# Side-chain changes in a minibinder for a PC4 domain protein

The target was a transcriptional coactivator p15 (PC4) C-terminal domain-containing protein from Mesangiospermae, possibly a single domain of it.

Target sequence: MWRKGKRYGGDSGAGFSAQPAKFAKTDSDDGSGDIVVCELSKGRRVTVRNWQGRIVVDIREFYFKDGKELPGKKGISLPLDQWEVLRDHIDEINEAVMENA

Starting binder sequence: PSPAIIEAARKMLAALIAYKNGRPREAARLLRELGMTFTVDGVPEDEFTDQDLRDILSLFYEFVMDLVDQKAIATGKLPPKNQ

Modelled complex:
């Protein structure tokens, strides 16, 4: 249920139940209102933004400089309905990717 | 699942395959049809190079693969090991 992971993350799990650290608590309260969801790999992050009443999932590089993480220039944003398609059909997508790799 | 949802998932897959086959413009087109936005700060969309598109598509691909890995680990299909 999204309400319990809305703002609070403090979880400790280890990649289970397929709930990416529900918007894990991060030190990203920089006043931007973006919610850092997770880090995919070195300097690549998923954030959730509310843009003019719409929720988008943004994926982009971040670079680390002087103890701060700054957003890179390049990114892709998914509207919420497309994120939901991806989430709900990830097994099917994976099977097809494996067959075509 | 509705037919529209199935079609969206198929477009996402087709985009990933196009990207893997070295066709980043086709991949980007498919994802934009779904409403996804490609951004390069300060660059108009019609000036994105193939490399810009590849860089952005690699973010989406990695996101998809991370979701796959997390679910496989959570369901016991993939051991929690790194490589």
């Amino acid at each position: 249920m999204w309400r319990k992971g809305k703002r609070y993350g403090g979880d400790s799990g280890a990649g289970f139940s397929a709930q990416p650290a529900k918007f894990a608590k991060t030190d990203s309260d920089d006043g931007s209102g973006d919610i850092v969801v997770c880090e995919l790999s070195k300097g690549r992050r998923v954030t959730v933004r509310n843009w003019q009443g719409r929720i988008v999932v943004d994926i982009r590089e971040f670079y680390f400089k002087d103890g701060k993480e700054l957003p890179g220039k390049k990114g892709i944003s998914l509207p919420l309905d497309q994120w939901e398609v991806l989430r709900d059909h990830i097994d099917e997508i994976n099977e097809a990717v494996m067959e075509n790799a | 699942p509705s037919p529209a949802i199935i079609e969206a998932a198929r477009k996402m897959l087709a985009a990933l395959i196009a990207y893997k086959n070295g066709r980043p413009r086709e991949a980007a087109r498919l994802l934009r049809e779904l409403g996804m936005t490609f951004t390069v700060d300060g660059v108009p969309e019609d000036e994105f190079t193939d490399q810009d598109l590849r860089d952005i598509l690699s973010l989406f691909y990695e996101f998809v693969m991370d979701l796959v890995d997390q679910k496989a680990i959570a369901t016991g299909k993939l051991p929690p090991k790194n490589q």

All structures and binding effects here are computed estimates that experiments would have to confirm.

## 1. D to Y at position 66

Binder D66, in helix 3, rested against target L40. Introduced into this binder, tyrosine was a predicted improvement for binding. Y66 kept the contact with target L40 and also reached C38, probably because an aromatic ring covers this nonpolar patch better than a short carboxylate. This candidate became the template, the design on which further changes were made.

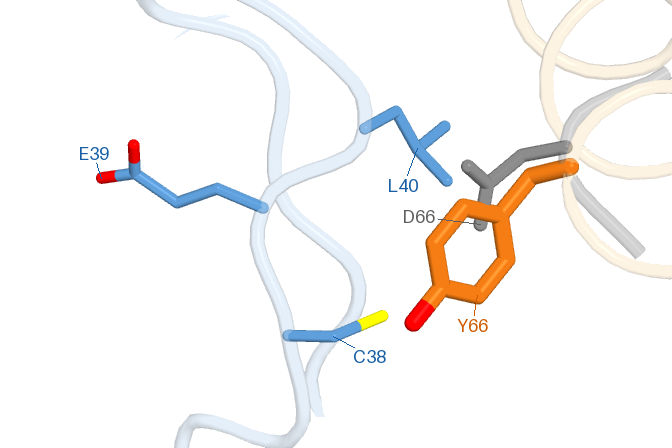
D to Y at position 66, with the old side chain gray, the new one orange, and target C38, E39 and L40 blue. In every panel, a dashed line is a polar contact in that particular model; some don't hold up in repeat predictions, and the text doesn't count them.

## 2. F to P at position 60

Binder F60, also in helix 3, lay against target I76 and L78. With proline there, predicted binding deteriorated versus the template. P60 touched only target I76, and binder V40, D41 and I56 lost contacts along target K73 to I76. Losing the large ring was a likely cause, perhaps compounded by proline straining the helix. F60 stayed.

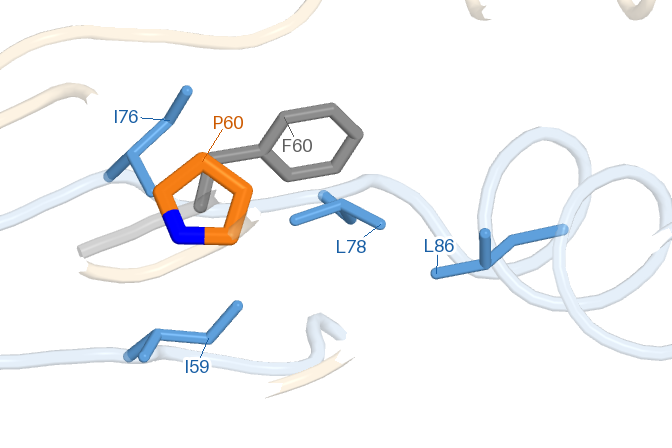
F to P at position 60, beside target I59, I76, L78 and L86.

## 3. L to A at position 34 and L to M at position 67

Binder L34, in helix 2, touched target Q82, while binder L67 sat among target W83, L86 and I90. Swapped into the template, the pair did not appreciably alter predicted binding. A34 hydrogen-bonded through its backbone to target Q82, and M67 kept leucine's partners while adding target R87. Methionine plausibly filled the same hydrophobic space, although opposing effects could have cancelled. Neither change was kept.

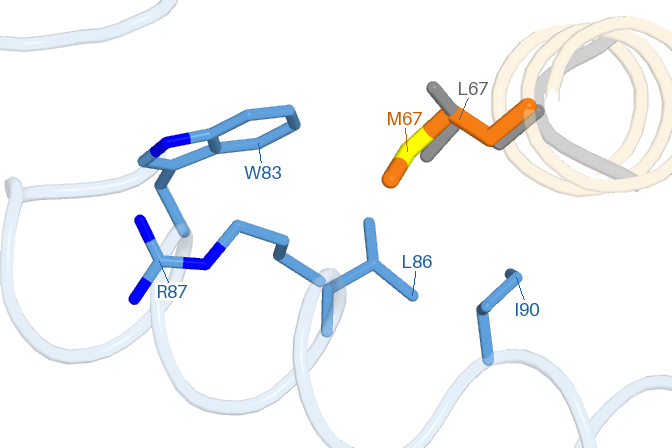
L to M at position 67, with target W83, L86, R87 and I90.

## 4. Y to W at position 66

The template's Y66 covered target C38 and L40. Tryptophan in its place was a neutral change for computed binding. W66 met the same residues, suggesting that either ring suited the patch and extra size added little. Tyrosine remained.

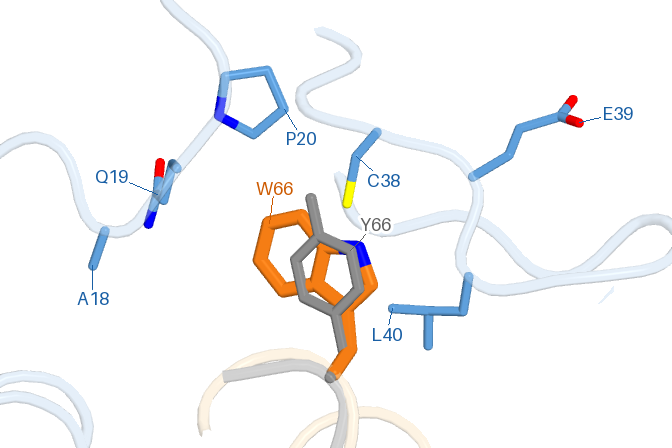
Y to W at position 66, near target A18 to P20 and C38 to L40.

## 5. G to Y at position 35

Binder G35, in the loop before the strand, only grazed target S77 and P79. With tyrosine there, modelled binding fell below the template's. Y35 leaned on target I76 and hydrogen-bonded to the backbone of G75, but the binder shifted, and its helix 1 residues I5, A8 and M12 lost their respective contacts with target H89, V85 and Q82. The loop may have needed glycine's small size or flexibility, and the change was dropped.

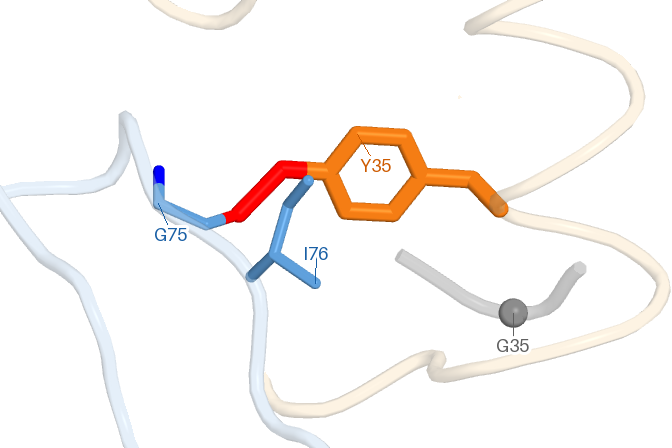
G to Y at position 35, near target G75 and I76, with the old binder laid onto the new pose.

## 6. D to W at position 55

Binder D55, in helix 3, formed a salt bridge with target K74. Placed in the template, tryptophan left predicted binding about the same. W55 spread across target R44, E61 and K74, while binder L16 parted from target V97. The broader contact may have offset the lost charge pair. D55 was retained.

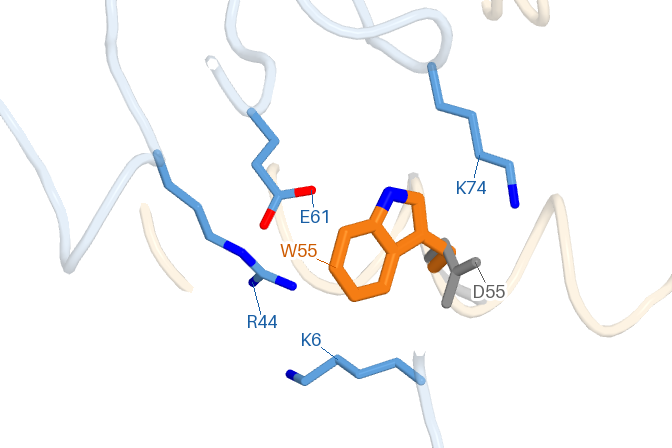
D to W at position 55, among target K6, R44, E61 and K74, with the old binder laid onto the new pose.

## 7. M to W at position 36

Binder M36, a loop residue, nestled against target I76 and L78. Introducing tryptophan was neutral for predicted binding. W36 kept those partners and added packing and a hydrogen bond with target Q82. However, binder F60 lost target I76 and L78, and binder V64 lost target L86, so the larger ring seemed to gain at its neighbours' expense. The template kept M36.

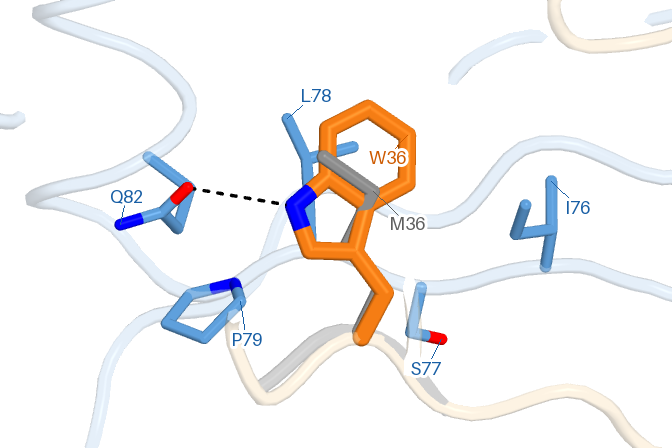
M to W at position 36, with target I76 to P79 and Q82.

## 8. V to S at position 64

Binder V64, in helix 3, contacted target L86. With serine there, computed binding improved over the template. S64 itself merely brushed target L86 and I90, and the gains appeared in helix 1: binder L13 reached target I93, binder I17 reached target V97, and binder N21 hydrogen-bonded to the backbone of target N100. A smaller side chain may have let helix 1 settle against the target's helix. This candidate became the template.

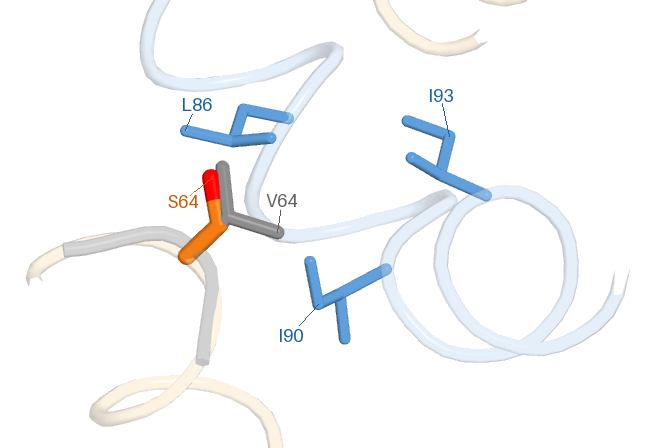
V to S at position 64, facing target L86, I90 and I93.

## 9. I to A at position 5 and S to V at position 64

Binder I5, in helix 1, rested on target H89, while S64 had little target contact. Swapped into the template, the two changes impaired predicted binding. A5 scarcely reached the target. V64 regained target L86, but binder L13 lost target I93, and binder L16 and I17 lost target V97. This fitted the idea that valine held helix 1 away, though trimming I5 could also have contributed. Both changes were discarded.

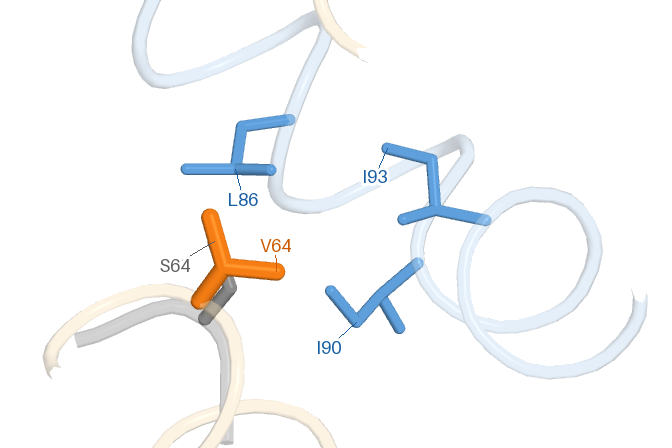
S to V at position 64, facing target L86, I90 and I93.

## 10. K to I at position 20 and L to R at position 31

Binder K20, in helix 1, touched target A101, and binder L31, in helix 2, just skimmed target I76. Together the changes were a large setback for predicted binding. Neither new residue made lasting target contact, and the binder moved, gaining contacts at target R60 and K73 while its A8, A9 and M12 lost helical partners. Arginine may have disturbed the binder's own hydrophobic packing, but neither change was tested alone. The template stood.

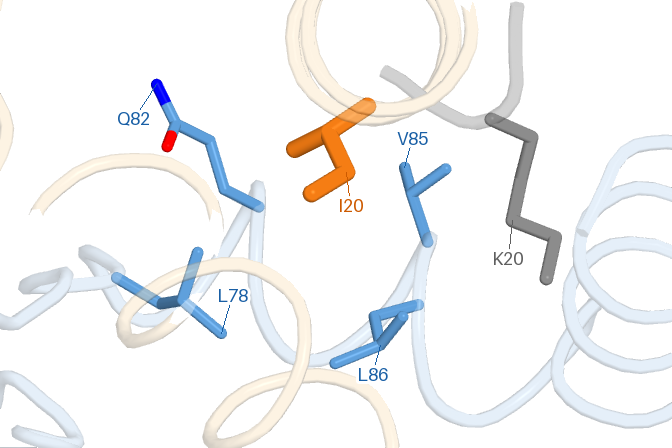
K to I at position 20, with target L78, Q82, V85 and L86 and the old binder laid onto the new pose.

## 11. D to E at position 41

Binder D41, just past the strand, touched target K73 and shared a backbone hydrogen bond with it. With glutamate there, predicted binding held steady. E41 made the same contacts, presumably because a backbone bond depends little on side-chain length. The change was not kept.

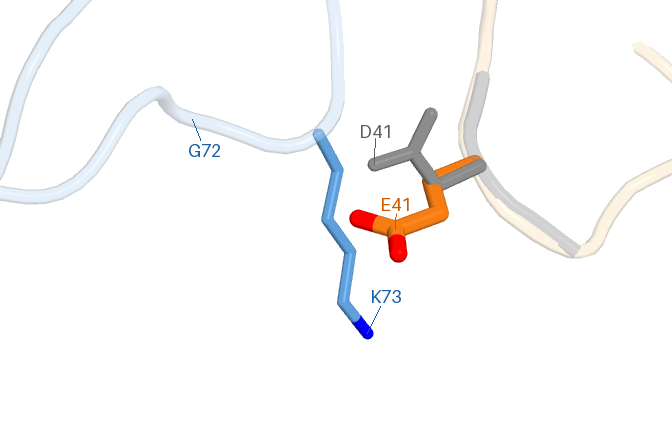
D to E at position 41, beside target G72 and K73.

## 12. F to S at position 60

In this template, binder F60 contacted target I76, L78 and L86. Substituting serine severely impaired modelled binding. S60 retained only target I76, and binder helix 1 lost contacts with target I93, V97 and A101. As with proline, removing the ring had effects beyond its own site, suggesting that it anchored the wider interface. F60 stayed.

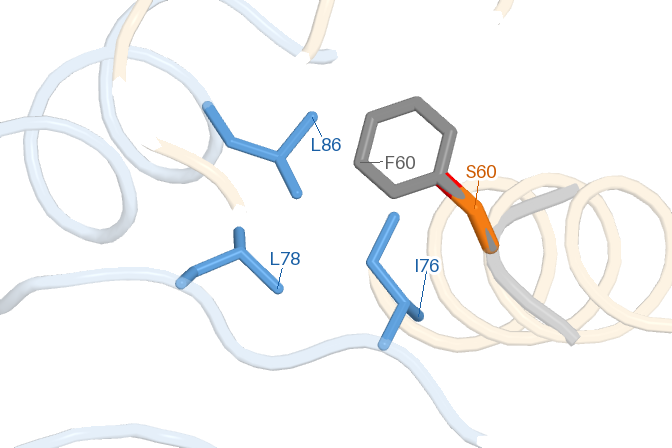
F to S at position 60, with target I76, L78 and L86.

## 13. S to Y at position 58

Binder S58, in helix 3, hydrogen-bonded to target R44. Tyrosine here was a setback for predicted binding. Y58 lay against target R44 without that bond, and binder N21 lost its bond to target N100. Tyrosine's hydroxyl probably sat too far out to replace serine's, and S58 was retained.

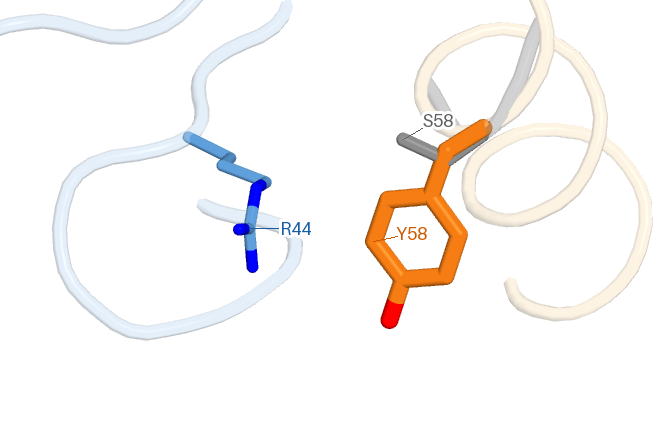
S to Y at position 58, next to target R44.

## 14. L to A at position 13 and L to T at position 34

Binder L13 touched target I93 and A96, and binder L34 touched target Q82. With both replaced, predicted binding improved over the template. A13 kept only target I93, and T34 still met target Q82. The contacts did not explain the gain. Alanine may have eased crowding, or threonine may have suited the polar glutamine, but neither could be credited alone. Both entered the template.

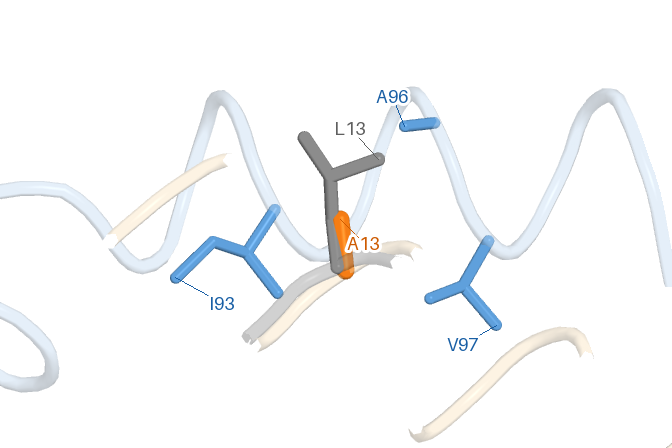
L to A at position 13, opposite target I93, A96 and V97.

## 15. T to L at position 39

Binder T39, in the strand, paired backbone to backbone with target G75. Swapped into the template, leucine made no clear difference to computed binding. L39 preserved the hydrogen bond, again suggesting that the main chain did the work here. Threonine remained.

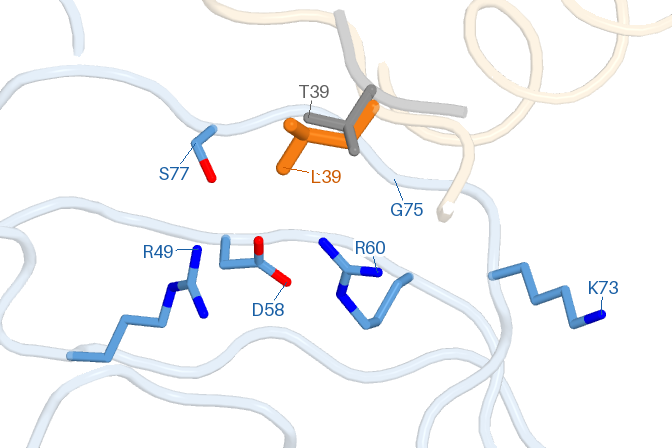
T to L at position 39, with target R49, D58, R60, K73, G75 and S77.

## 16. A to G at position 8 and L to K at position 59

Binder A8 sat against target V85, and binder L59 against target R44, I59 and R60. Introduced together, the changes were a setback for predicted binding. G8 nearly lost touch with target V85. K59 kept leucine's partners and formed a salt bridge with target E61, but brought its positive charge close to target R44. Repulsion, glycine's tendency to loosen helices, or both could have been responsible. Neither change was kept.

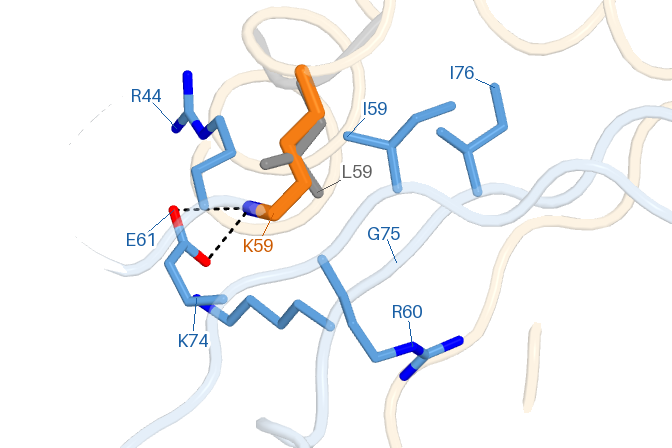
L to K at position 59, among target R44, I59 to E61 and K74 to I76.

## 17. P to S at position 1 and D to Q at position 55

Binder P1 had no persistent target contact, while binder D55 paired with the charge of target K74. With both changed, predicted binding held steady versus the template. S1 also stayed free, and Q55 touched and hydrogen-bonded to target K74. Like tryptophan earlier, glutamine suggested that this salt bridge was replaceable. The template was unchanged.

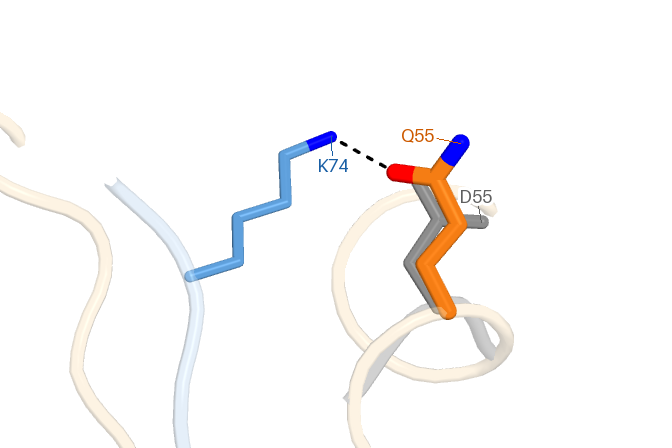
D to Q at position 55, beside target K74.

## What this target wants from a binder

Candidate 14 was the best overall and was predicted to bind far better than the start. It carried L to A at position 13, L to T at position 34, V to S at position 64 and D to Y at position 66.

Final binder sequence: PSPAIIEAARKMAAALIAYKNGRPREAARLLRETGMTFTVDGVPEDEFTDQDLRDILSLFYEFSMYLVDQKAIATGKLPPKNQ

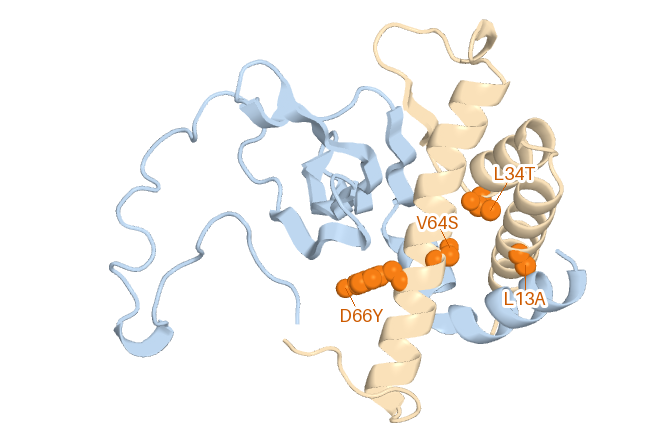
The final complex, with the target pale blue, the binder pale orange and side chains that differ from the start as orange spheres.

The predictions favored a hydrophobic face on binder helix 3, with F60 against target I76, L78 and L86, and an aromatic ring at position 66 over target C38 and L40. Binder L59, F63, L67 and V68 completed that face, though F63 and V68 were never varied. Around it, binder S58 and E62 engaged target R44, binder D52 and D55 met target K74, and binder K71 paired with target D91.

Binder positions 37, 39 and 41 held target S77, G75 and K73 through backbone bonds, and tolerated the side chains tried at 39 and 41. Helix 1 followed the target from Q82 to A101, an arrangement favored by a small serine at binder position 64. Alanine at 13 and threonine at 34 were favored as a pair.

The predictions argued against removing the ring at binder position 60 or putting bulky tyrosine at 35 or 58. They also disfavored the binder pairs A5 with V64, G8 with K59, and especially I20 with R31. New local contacts tended to bring no predicted benefit when they cost contacts elsewhere.